Mutations in a nanobody modelled against a Nocardiopsis DUF5348 protein

The starting design is a nanobody that sits along a helical face of a DUF5348 domain-containing protein from Nocardiopsis, with its CDR3 reaching toward the neighbouring strands. All structures and effects on binding described here are computed predictions, not measurements.

Target sequence: MTGTLITKKSDIPASGRLGVWQGGEFSWYPHDAHEGYYYCQILGDGGDVVWRTTFDGRFLRELIMWKVERGLFRRRCEPLHTTQQVTRDR

Starting design: QVKLEESGGGLVQAGRSLRLSCAASEHFSSLDFMGWFRQAPGKERESVAVIPTEGDRTSYADSVKGRFTISRDNAKKTLYLQMNSLKPEDTAVYYCAALSPNFFGDASWGQGTQVTVSS

Predicted structure:
Amino acid sequence: MTGTLITKKSDIPASGRLGVWQGGEFSWYPHDAHEGYYYCQILGDGGDVVWRTTFDGRFLRELIMWKVERGLFRRRCEPLHTTQQVTRDR
Amino acid sequence: QVKLEESGGGLVQAGRSLRLSCAASEHFSSLDFMGWFRQAPGKERESVAVIPTEGDRTSYADSVKGRFTISRDNAKKTLYLQMNSLKPEDTAVYYCAALSPNFFGDASWGQGTQVTVSS
């Protein structure tokens, strides 16, 4: 079984992707220049970036838990794709 | 999208207090995930305090714990940040933000209010 089930904040890995209830994917990975910050994006069903931003890790974990607890994000966190190459921050 | 407007910023001496307000208009929901962020020159926007629901499970950046208090008044559609024992390091533009439970994209942001803390 690949991926991690997120039940608490400590389950959240440094990078990953979660299904979105509307049919899409939320993903995040460490910022390349600012330690403790993460690039974050939502991809729609067609694979297009719906939005992209940067959050600090504390907020990112609170947001993920809040969305998972409400069923807005799926609980199964998968590793990033080998070529997770969504355009970096604007 | 909820429309947000911050107020209460200014220039203060270290050790003093300020209270920021964020007035929400149109589309405000008591279920919104809300927070205060700040951005100092040359730095990334950092979360300061979050309040995912009315008064429940607040969370603070380590640098402000014990000094800042977030609160919200859903009847007045207003988010507050009480900032005590201010330090020069707290100098930044402060933004309020809101995310709807059903909103799938970016947060709604205010235009920001400047806080400057002098020695």

Numbering runs sequentially along each chain, without an antibody scheme. The binder's Phe33, Phe37, Val50 and Leu99 gather around target Phe59, with Phe33 extending to Glu62, Leu63 and Trp66. Binder Glu44, Ser47, Arg57 and Ser59 add polar contacts, and Phe104 lies against target Val20, Gln22 and Ile42. Below, mutated residues belong to the binder and their contact partners to the target.

Round 1 introduces Phe33→Met in CDR1 and Leu99→Val in CDR3. The predicted consequence is roughly preserved binding. Both positions let go of target Phe59, and position 33 also leaves Glu62, but both keep Leu63. A new salt bridge from binder Glu54 to target Arg70 may offset the lost packing. The starting design remains the running best.

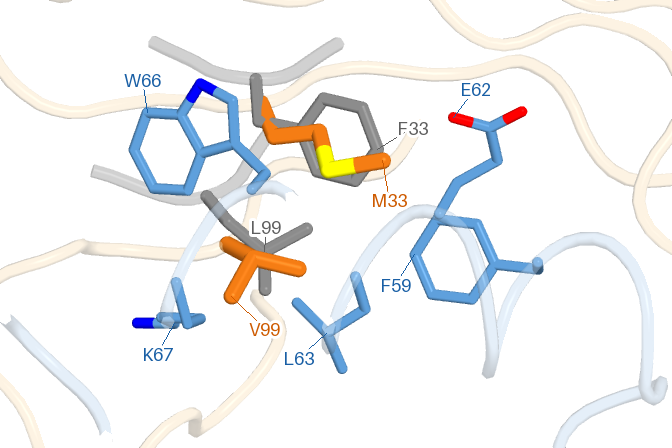
Phe33→Met and Leu99→Val near target Phe59, Leu63 and Trp66, with old side chains gray, new ones orange and target residues blue. These views use one predicted model apiece and draw its polar contacts as dashes; the text counts only contacts that most of the models share.

Round 2 tries Ser59→Gly in CDR2 and Ser100→Asp in CDR3. For this variant, the predicted strength of binding shrinks sharply. Ser59 had hydrogen-bonded to target Arg58 and Glu62, which glycine has no side chain to do, while Ser100 only grazed Lys67. The variant has no reliable placement, so its contacts cannot be read.

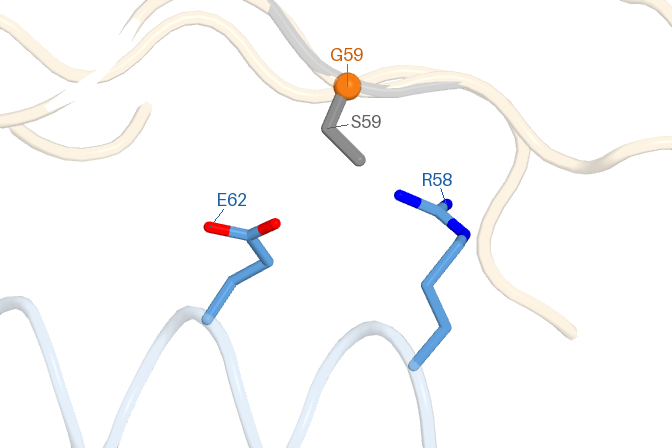
Ser59→Gly laid onto the earlier pose, beside target Arg58 and Glu62.

Round 3 pairs Arg57→Met in CDR2 with Pro101→Ile in CDR3. Provided both are present, the binder's hold is expected to loosen greatly. Methionine cannot reproduce the salt bridge from Arg57 to target Glu69, and replacing Pro101, which brushed Lys67, Arg70 and Leu72, removes a backbone constraint. Either might explain why no dependable pose emerges.

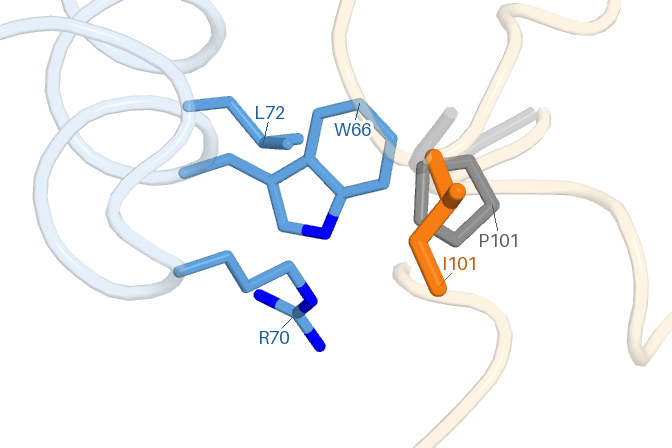
Pro101→Ile laid onto the earlier pose, near target Trp66, Arg70 and Leu72.

Round 4 makes Phe103→Pro and Phe104→Arg, both in CDR3. The computed verdict is improved binding. Phe103 hardly met target Lys67, whereas proline nestles against Trp21 and Leu72. Arg104 gives up the packing on Val20 and Gln22 but keeps Ile42, hydrogen-bonds to the Gly23 backbone, forms a salt bridge with Asp45 and bonds through its own backbone to Trp51. Binder Asp106 also settles against target Trp51. Arginine plausibly suits this site because its stem can pack while its tip meets polar groups. Both mutations are carried forward.

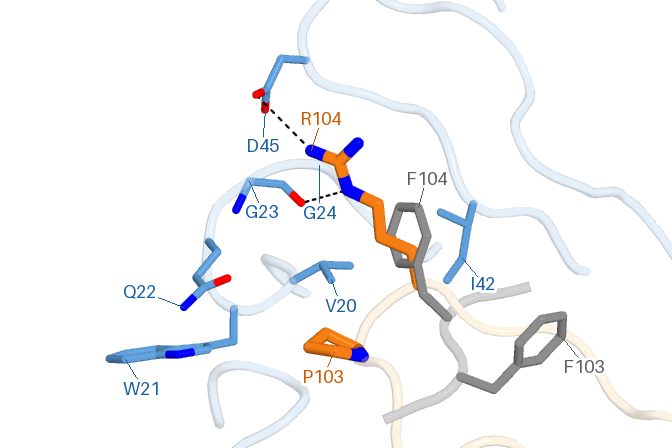
Phe103→Pro and Phe104→Arg among target Trp21, Gly23, Ile42 and Asp45.

Round 5 tests Phe33→Gly and Arg57→Tyr. They leave the predicted hold far looser than that of the running best, which stands. The variant finds no trustworthy pose, perhaps because it removes both the ring covering the target helix and the charge paired with Glu69.

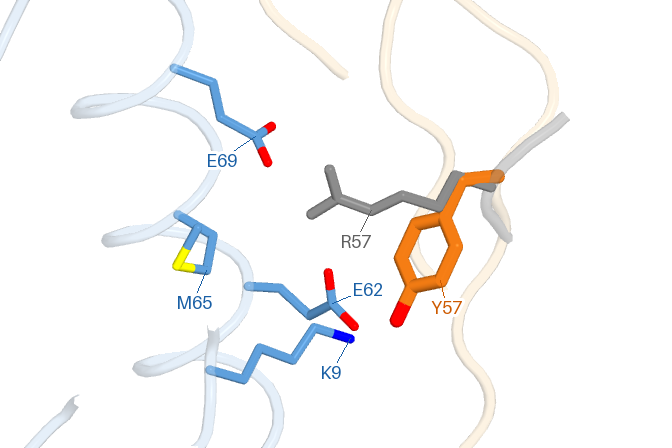
Arg57→Tyr laid onto the earlier pose, near target Glu62, Met65 and Glu69.

Round 6 combines Leu99→Val with Asn102→Asp in CDR3. The modelled consequence is strengthened binding. Position 99 still meets target Leu63 and Trp66, and position 102 keeps its backbone bond to Lys67. Elsewhere, binder Pro52 gains a backbone bond to target Trp66, and Gly105 switches its backbone bond from Trp51 to Lys67. A better-seated loop, or aspartate's charge near the lysine, could be responsible. This becomes the running best.

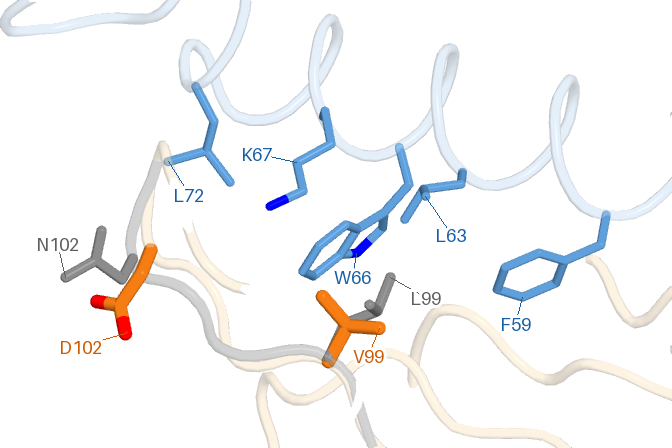
Leu99→Val and Asn102→Asp near target Leu63, Trp66 and Lys67.

Round 7 introduces Phe33→Val and, in CDR2, Thr53→Val. For this variant, computed binding strength falls steeply. Val33 retains only target Trp66, apparently too short to reach Phe59, Glu62 and Leu63, and position 53 loses its light touch on Trp66 and Arg70. Binder Asp32 gains salt bridges to target Lys67 and Arg70, but the backbone bonds from binder Pro52 and Asp102 disappear.

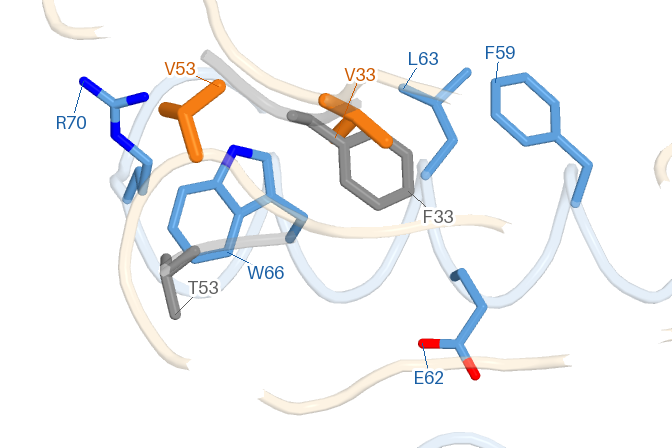
Phe33→Val and Thr53→Val along target Phe59, Leu63, Trp66 and Arg70.

Round 8 tries Val99→Ile and Pro101→Met. With both present, the hold is predicted to loosen. Ile99 exchanges target Leu63 and Trp66 for Phe59, and Met101 loses proline's contact with Trp66 without finding a stable partner. Binder Arg104 also releases target Gly23, suggesting that the larger side chains displace CDR3.

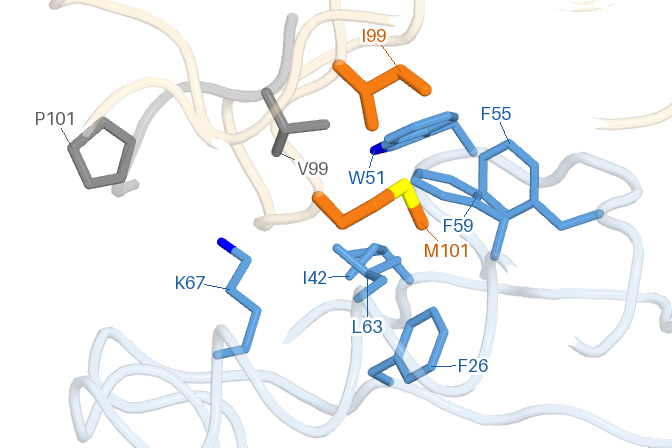
Val99→Ile and Pro101→Met near target Trp51, Phe59, Leu63 and Lys67.

Round 9 makes Leu31→Ala in CDR1 and the reversion Asp102→Asn. The predicted verdict is reduced binding. Position 31 stays marginal, while Asn102 loses the backbone bond to target Lys67 and only skims Leu72. Binder Pro103 comes away from target Trp21 and Leu72, and Arg104 from Gly23. Together with round 6, this suggests that aspartate helps seat the loop, though neither round isolates it.

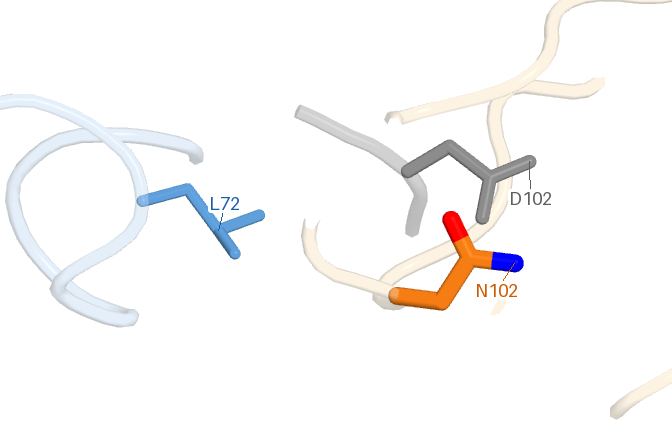
Asp102→Asn beside target Leu72.

Round 10 tests Ser100→Asn and Arg104→Val. They leave the modelled hold much looser than that of the running best. Asn100 gains a backbone bond to target Lys67, while binder Gly105 loses its own. Val104 preserves the Ile42 packing and the backbone bond to Trp51, but has no polar tip for Gly23, so hydrophobic contact alone may be insufficient here.

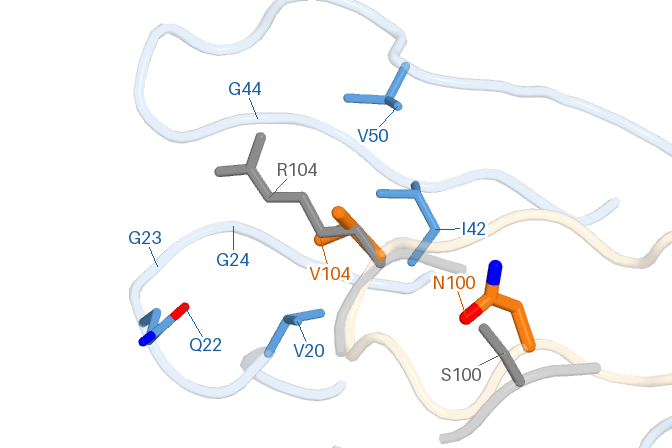
Ser100→Asn and Arg104→Val, with target Val20, Gly23 and Ile42.

Round 11 pairs Leu31→Phe with Gly105→Ala in CDR3. The expected consequence is greatly weakened binding. Phe31 finds no lasting partner where leucine grazed target Trp66, and Ala105 trades the backbone bond to Lys67 for a faint touch on Trp51. Binder Phe33 also leaves target Phe59, and new salt bridges to Lys67 and Arg70 do not compensate. The loop may need glycine's small size or backbone freedom.

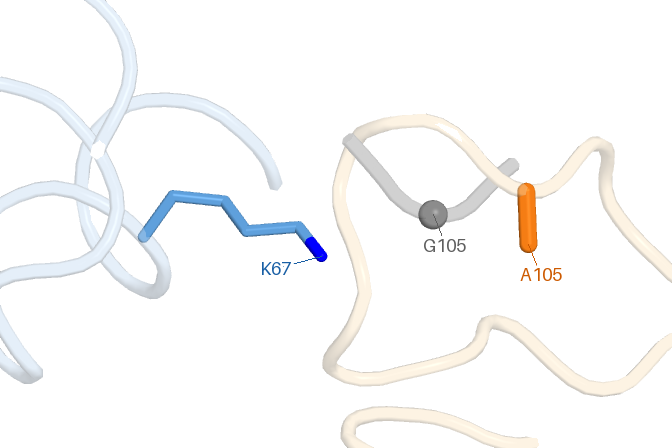
Gly105→Ala beside target Lys67.

Round 12 introduces Leu31→Glu and Phe33→Leu. For this variant, predicted binding strength shrinks. Glu31 remains peripheral, forming no salt bridge with nearby target Arg70. Leu33 keeps Phe59, Leu63 and Trp66 but drops Glu62. CDR3 gains backbone bonds to target Trp21 and Gln22, while binder Asp102 loses its bond to Lys67 and framework Glu44 its bond to His34. These scattered changes single out neither mutation.

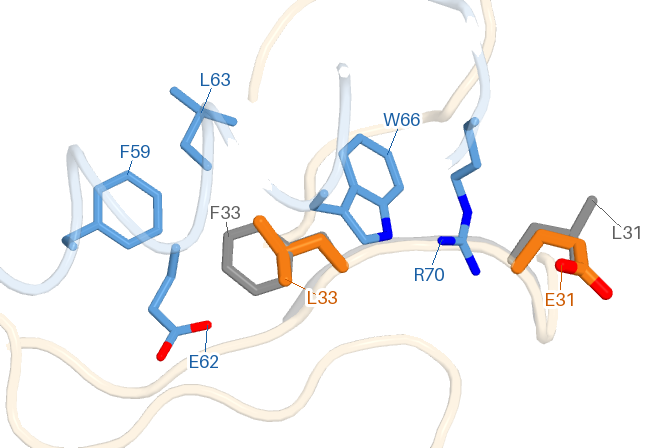
Leu31→Glu and Phe33→Leu along target Phe59, Leu63, Trp66 and Arg70.

Round 13 tries Ser100→Pro and Pro103→Lys. Provided both are present, the computed hold slackens drastically. Position 100 remains marginal, and Lys103 abandons target Trp21 and Leu72 for glancing contacts around Val20 and Ile42. Binder Arg104 loses target Ile42, and Gly105 loses Lys67. Moving the proline probably reshapes the loop.

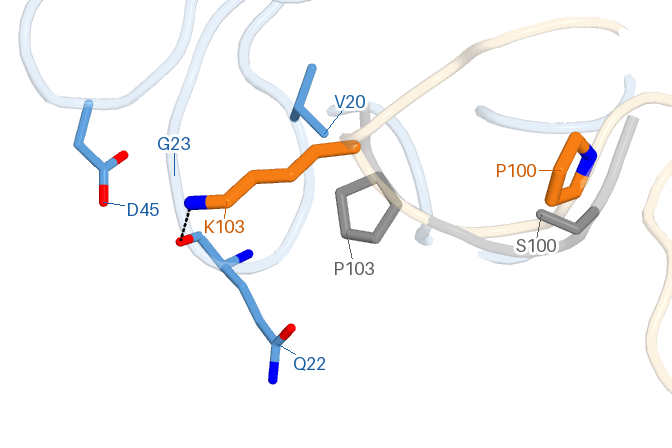
Ser100→Pro and Pro103→Lys near target Val20, Gln22 and Asp45, with the old binder laid onto the new pose.

Round 14 makes Pro101→Leu and Arg104→Lys. The modelled verdict is severely reduced binding. Leu101 moves from target Trp66 to Phe26, Trp51 and Leu63, while Lys104 holds none of arginine's contacts with Gly23, Ile42 and Trp51. The new hydrophobic packing seems to come at the cost of the loop's established position.

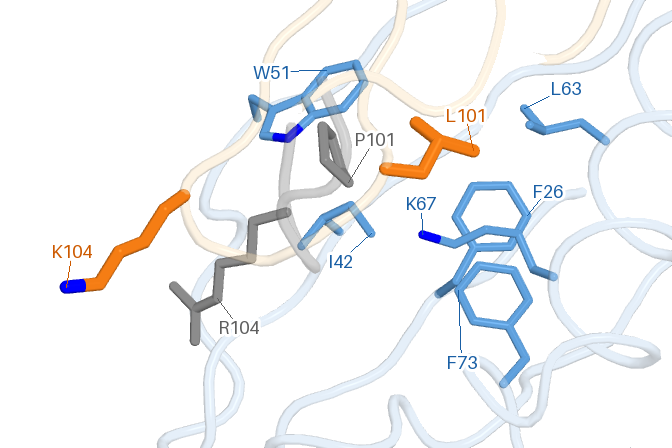
Pro101→Leu and Arg104→Lys near target Phe26, Ile42, Trp51 and Leu63, with the old binder laid onto the new pose.

Round 15 tests Pro103→Val with Arg104→Lys. These leave the predicted hold far looser than that of the running best. Val103 keeps target Trp21 but swaps Leu72 for Val20. Lys104 retains the backbone bond to Trp51 and lies against Val50, losing Gly23 and Ile42. Positive charge alone appears not to replace arginine's broad hydrogen-bonding group, although both lysine variants also remove a proline.

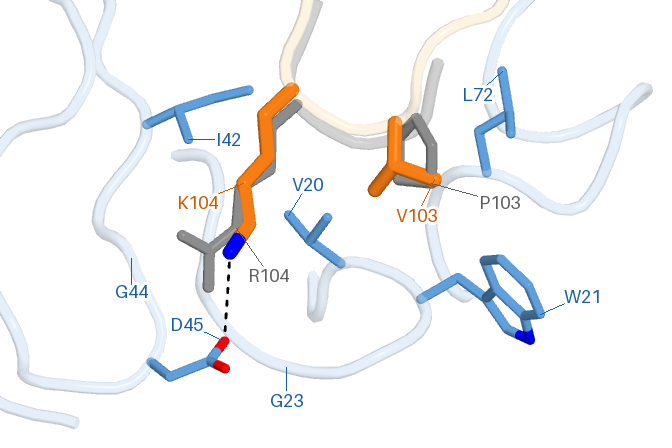
Pro103→Val and Arg104→Lys among target Val20, Trp21, Gly23 and Ile42.

Round 16 combines Phe33→Leu with Asp106→Asn in CDR3. The predicted consequence is strengthened binding. Leu33 again covers target Phe59, Leu63 and Trp66 without Glu62, and Asn106 rests on Trp51 as aspartate did. Binder Pro103 gains a backbone bond to target Lys67, while Pro52 loses its bond to Trp66. A neutral amide may sit more comfortably against tryptophan, and the contrast with round 12 shows that the outcome with Leu33 depends on the accompanying mutation. Both are carried forward.

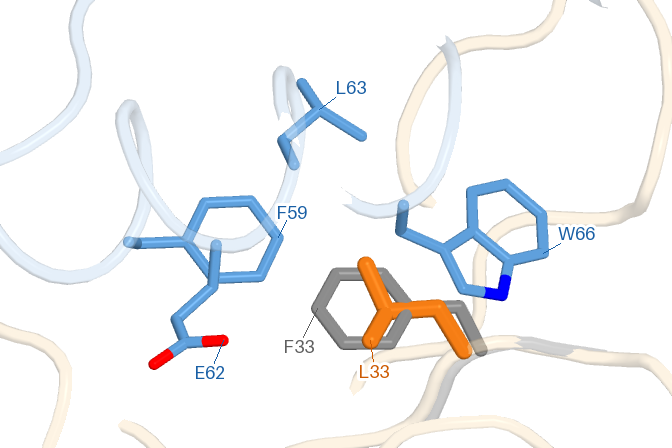
Phe33→Leu near target Phe59, Glu62, Leu63 and Trp66.

Round 17 introduces Thr53→Phe and Ser59→Arg, both in CDR2. For this variant, the expected strength of binding drops sharply. Phe53 forfeits the hydrogen bond that threonine now makes to target Trp66. Arg59 replaces serine's hydrogen bond to Glu62 with a salt bridge, but lies against Arg58 and close to Lys9, where like-charge repulsion may outweigh the gain.

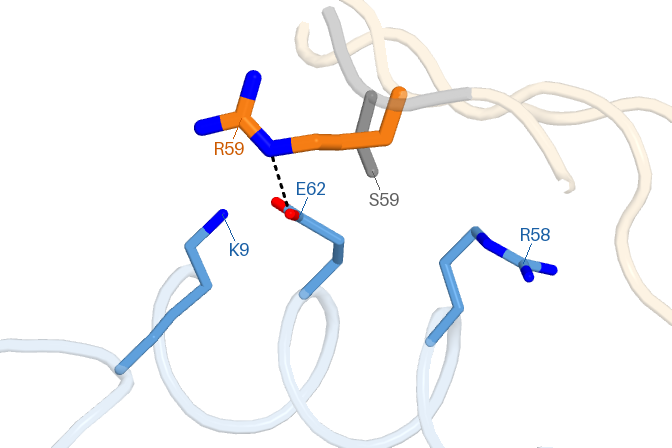
Ser59→Arg among target Lys9, Arg58 and Glu62.

Round 18 tries Pro103→Val and Asn106→Lys. With both present, the modelled hold loosens greatly. Val103 meets only target Val20, giving up Trp21, Leu72 and the backbone bond to Lys67. Lys106 still lies against Trp51, so the visible losses centre on the proline, although the added charge may contribute.

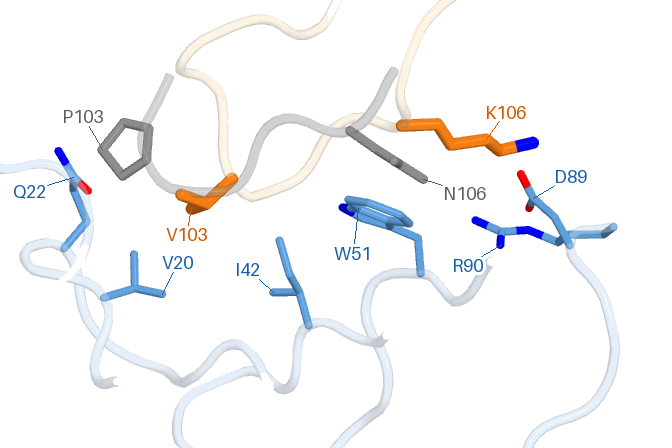
Pro103→Val and Asn106→Lys near target Val20, Ile42 and Trp51, with the old binder laid onto the new pose.

Round 19 makes Val99→Ile and Gly105→Glu. The computed verdict is reduced binding. Ile99 exchanges target Trp66 for Phe59, and Glu105 loses the backbone bond to Lys67, only skimming Trp51. Binder Asp102 and Pro103 also release that lysine, although Ser100 picks it up and Pro103 shifts toward target Val20 and Trp51. Added bulk again appears to rearrange the loop.

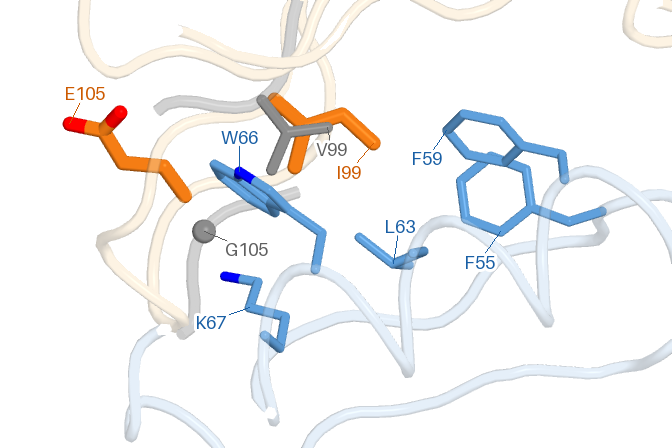
Val99→Ile and Gly105→Glu near target Phe59, Leu63, Trp66 and Lys67.

The best design overall is that of round 16, carrying Phe33→Leu, Leu99→Val, Asn102→Asp, Phe103→Pro, Phe104→Arg and Asp106→Asn. It is predicted to bind far better than the starting design, with a confidently modelled interface.

Final design: QVKLEESGGGLVQAGRSLRLSCAASEHFSSLDLMGWFRQAPGKERESVAVIPTEGDRTSYADSVKGRFTISRDNAKKTLYLQMNSLKPEDTAVYYCAAVSPDPRGNASWGQGTQVTVSS

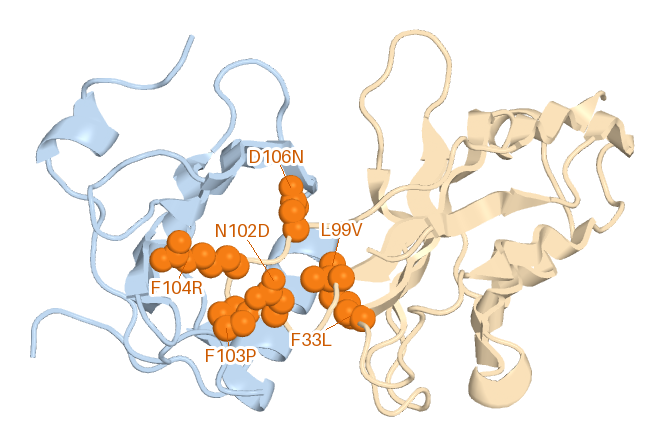
The whole final complex, with the target pale blue, the binder pale orange and side chains that differ from the start as orange spheres.

The predictions favor hydrophobic cover for target Phe59, Leu63 and Trp66, supplied by leucine or phenylalanine at binder position 33 and valine at 99, alongside Phe37, Val50 and Pro101. Around that patch they favor matched polar groups, with binder Thr53 at target Trp66, Arg57 at Glu69 and the small Ser59 at Glu62. The untested framework residues Glu44 and Ser47 anchor the binder at target His34, Asp56 and Arg58.

In CDR3, they favor a shape that presents the backbones of Asp102, Pro103 and Gly105 to target Lys67, with Pro103 against Trp21 and Leu72, Arg104 spanning Gly23 and Ile42, and a neutral Asn106 on Trp51. Because mutations came in pairs, individual preferences remain inferences. The changes to avoid are very short side chains at 33, isoleucine at 99, positive charge at 59, and replacement of Leu31, Ser100, either proline, Arg104 or Gly105. New salt bridges are not predicted to rescue a design that loses its packing and backbone bonds.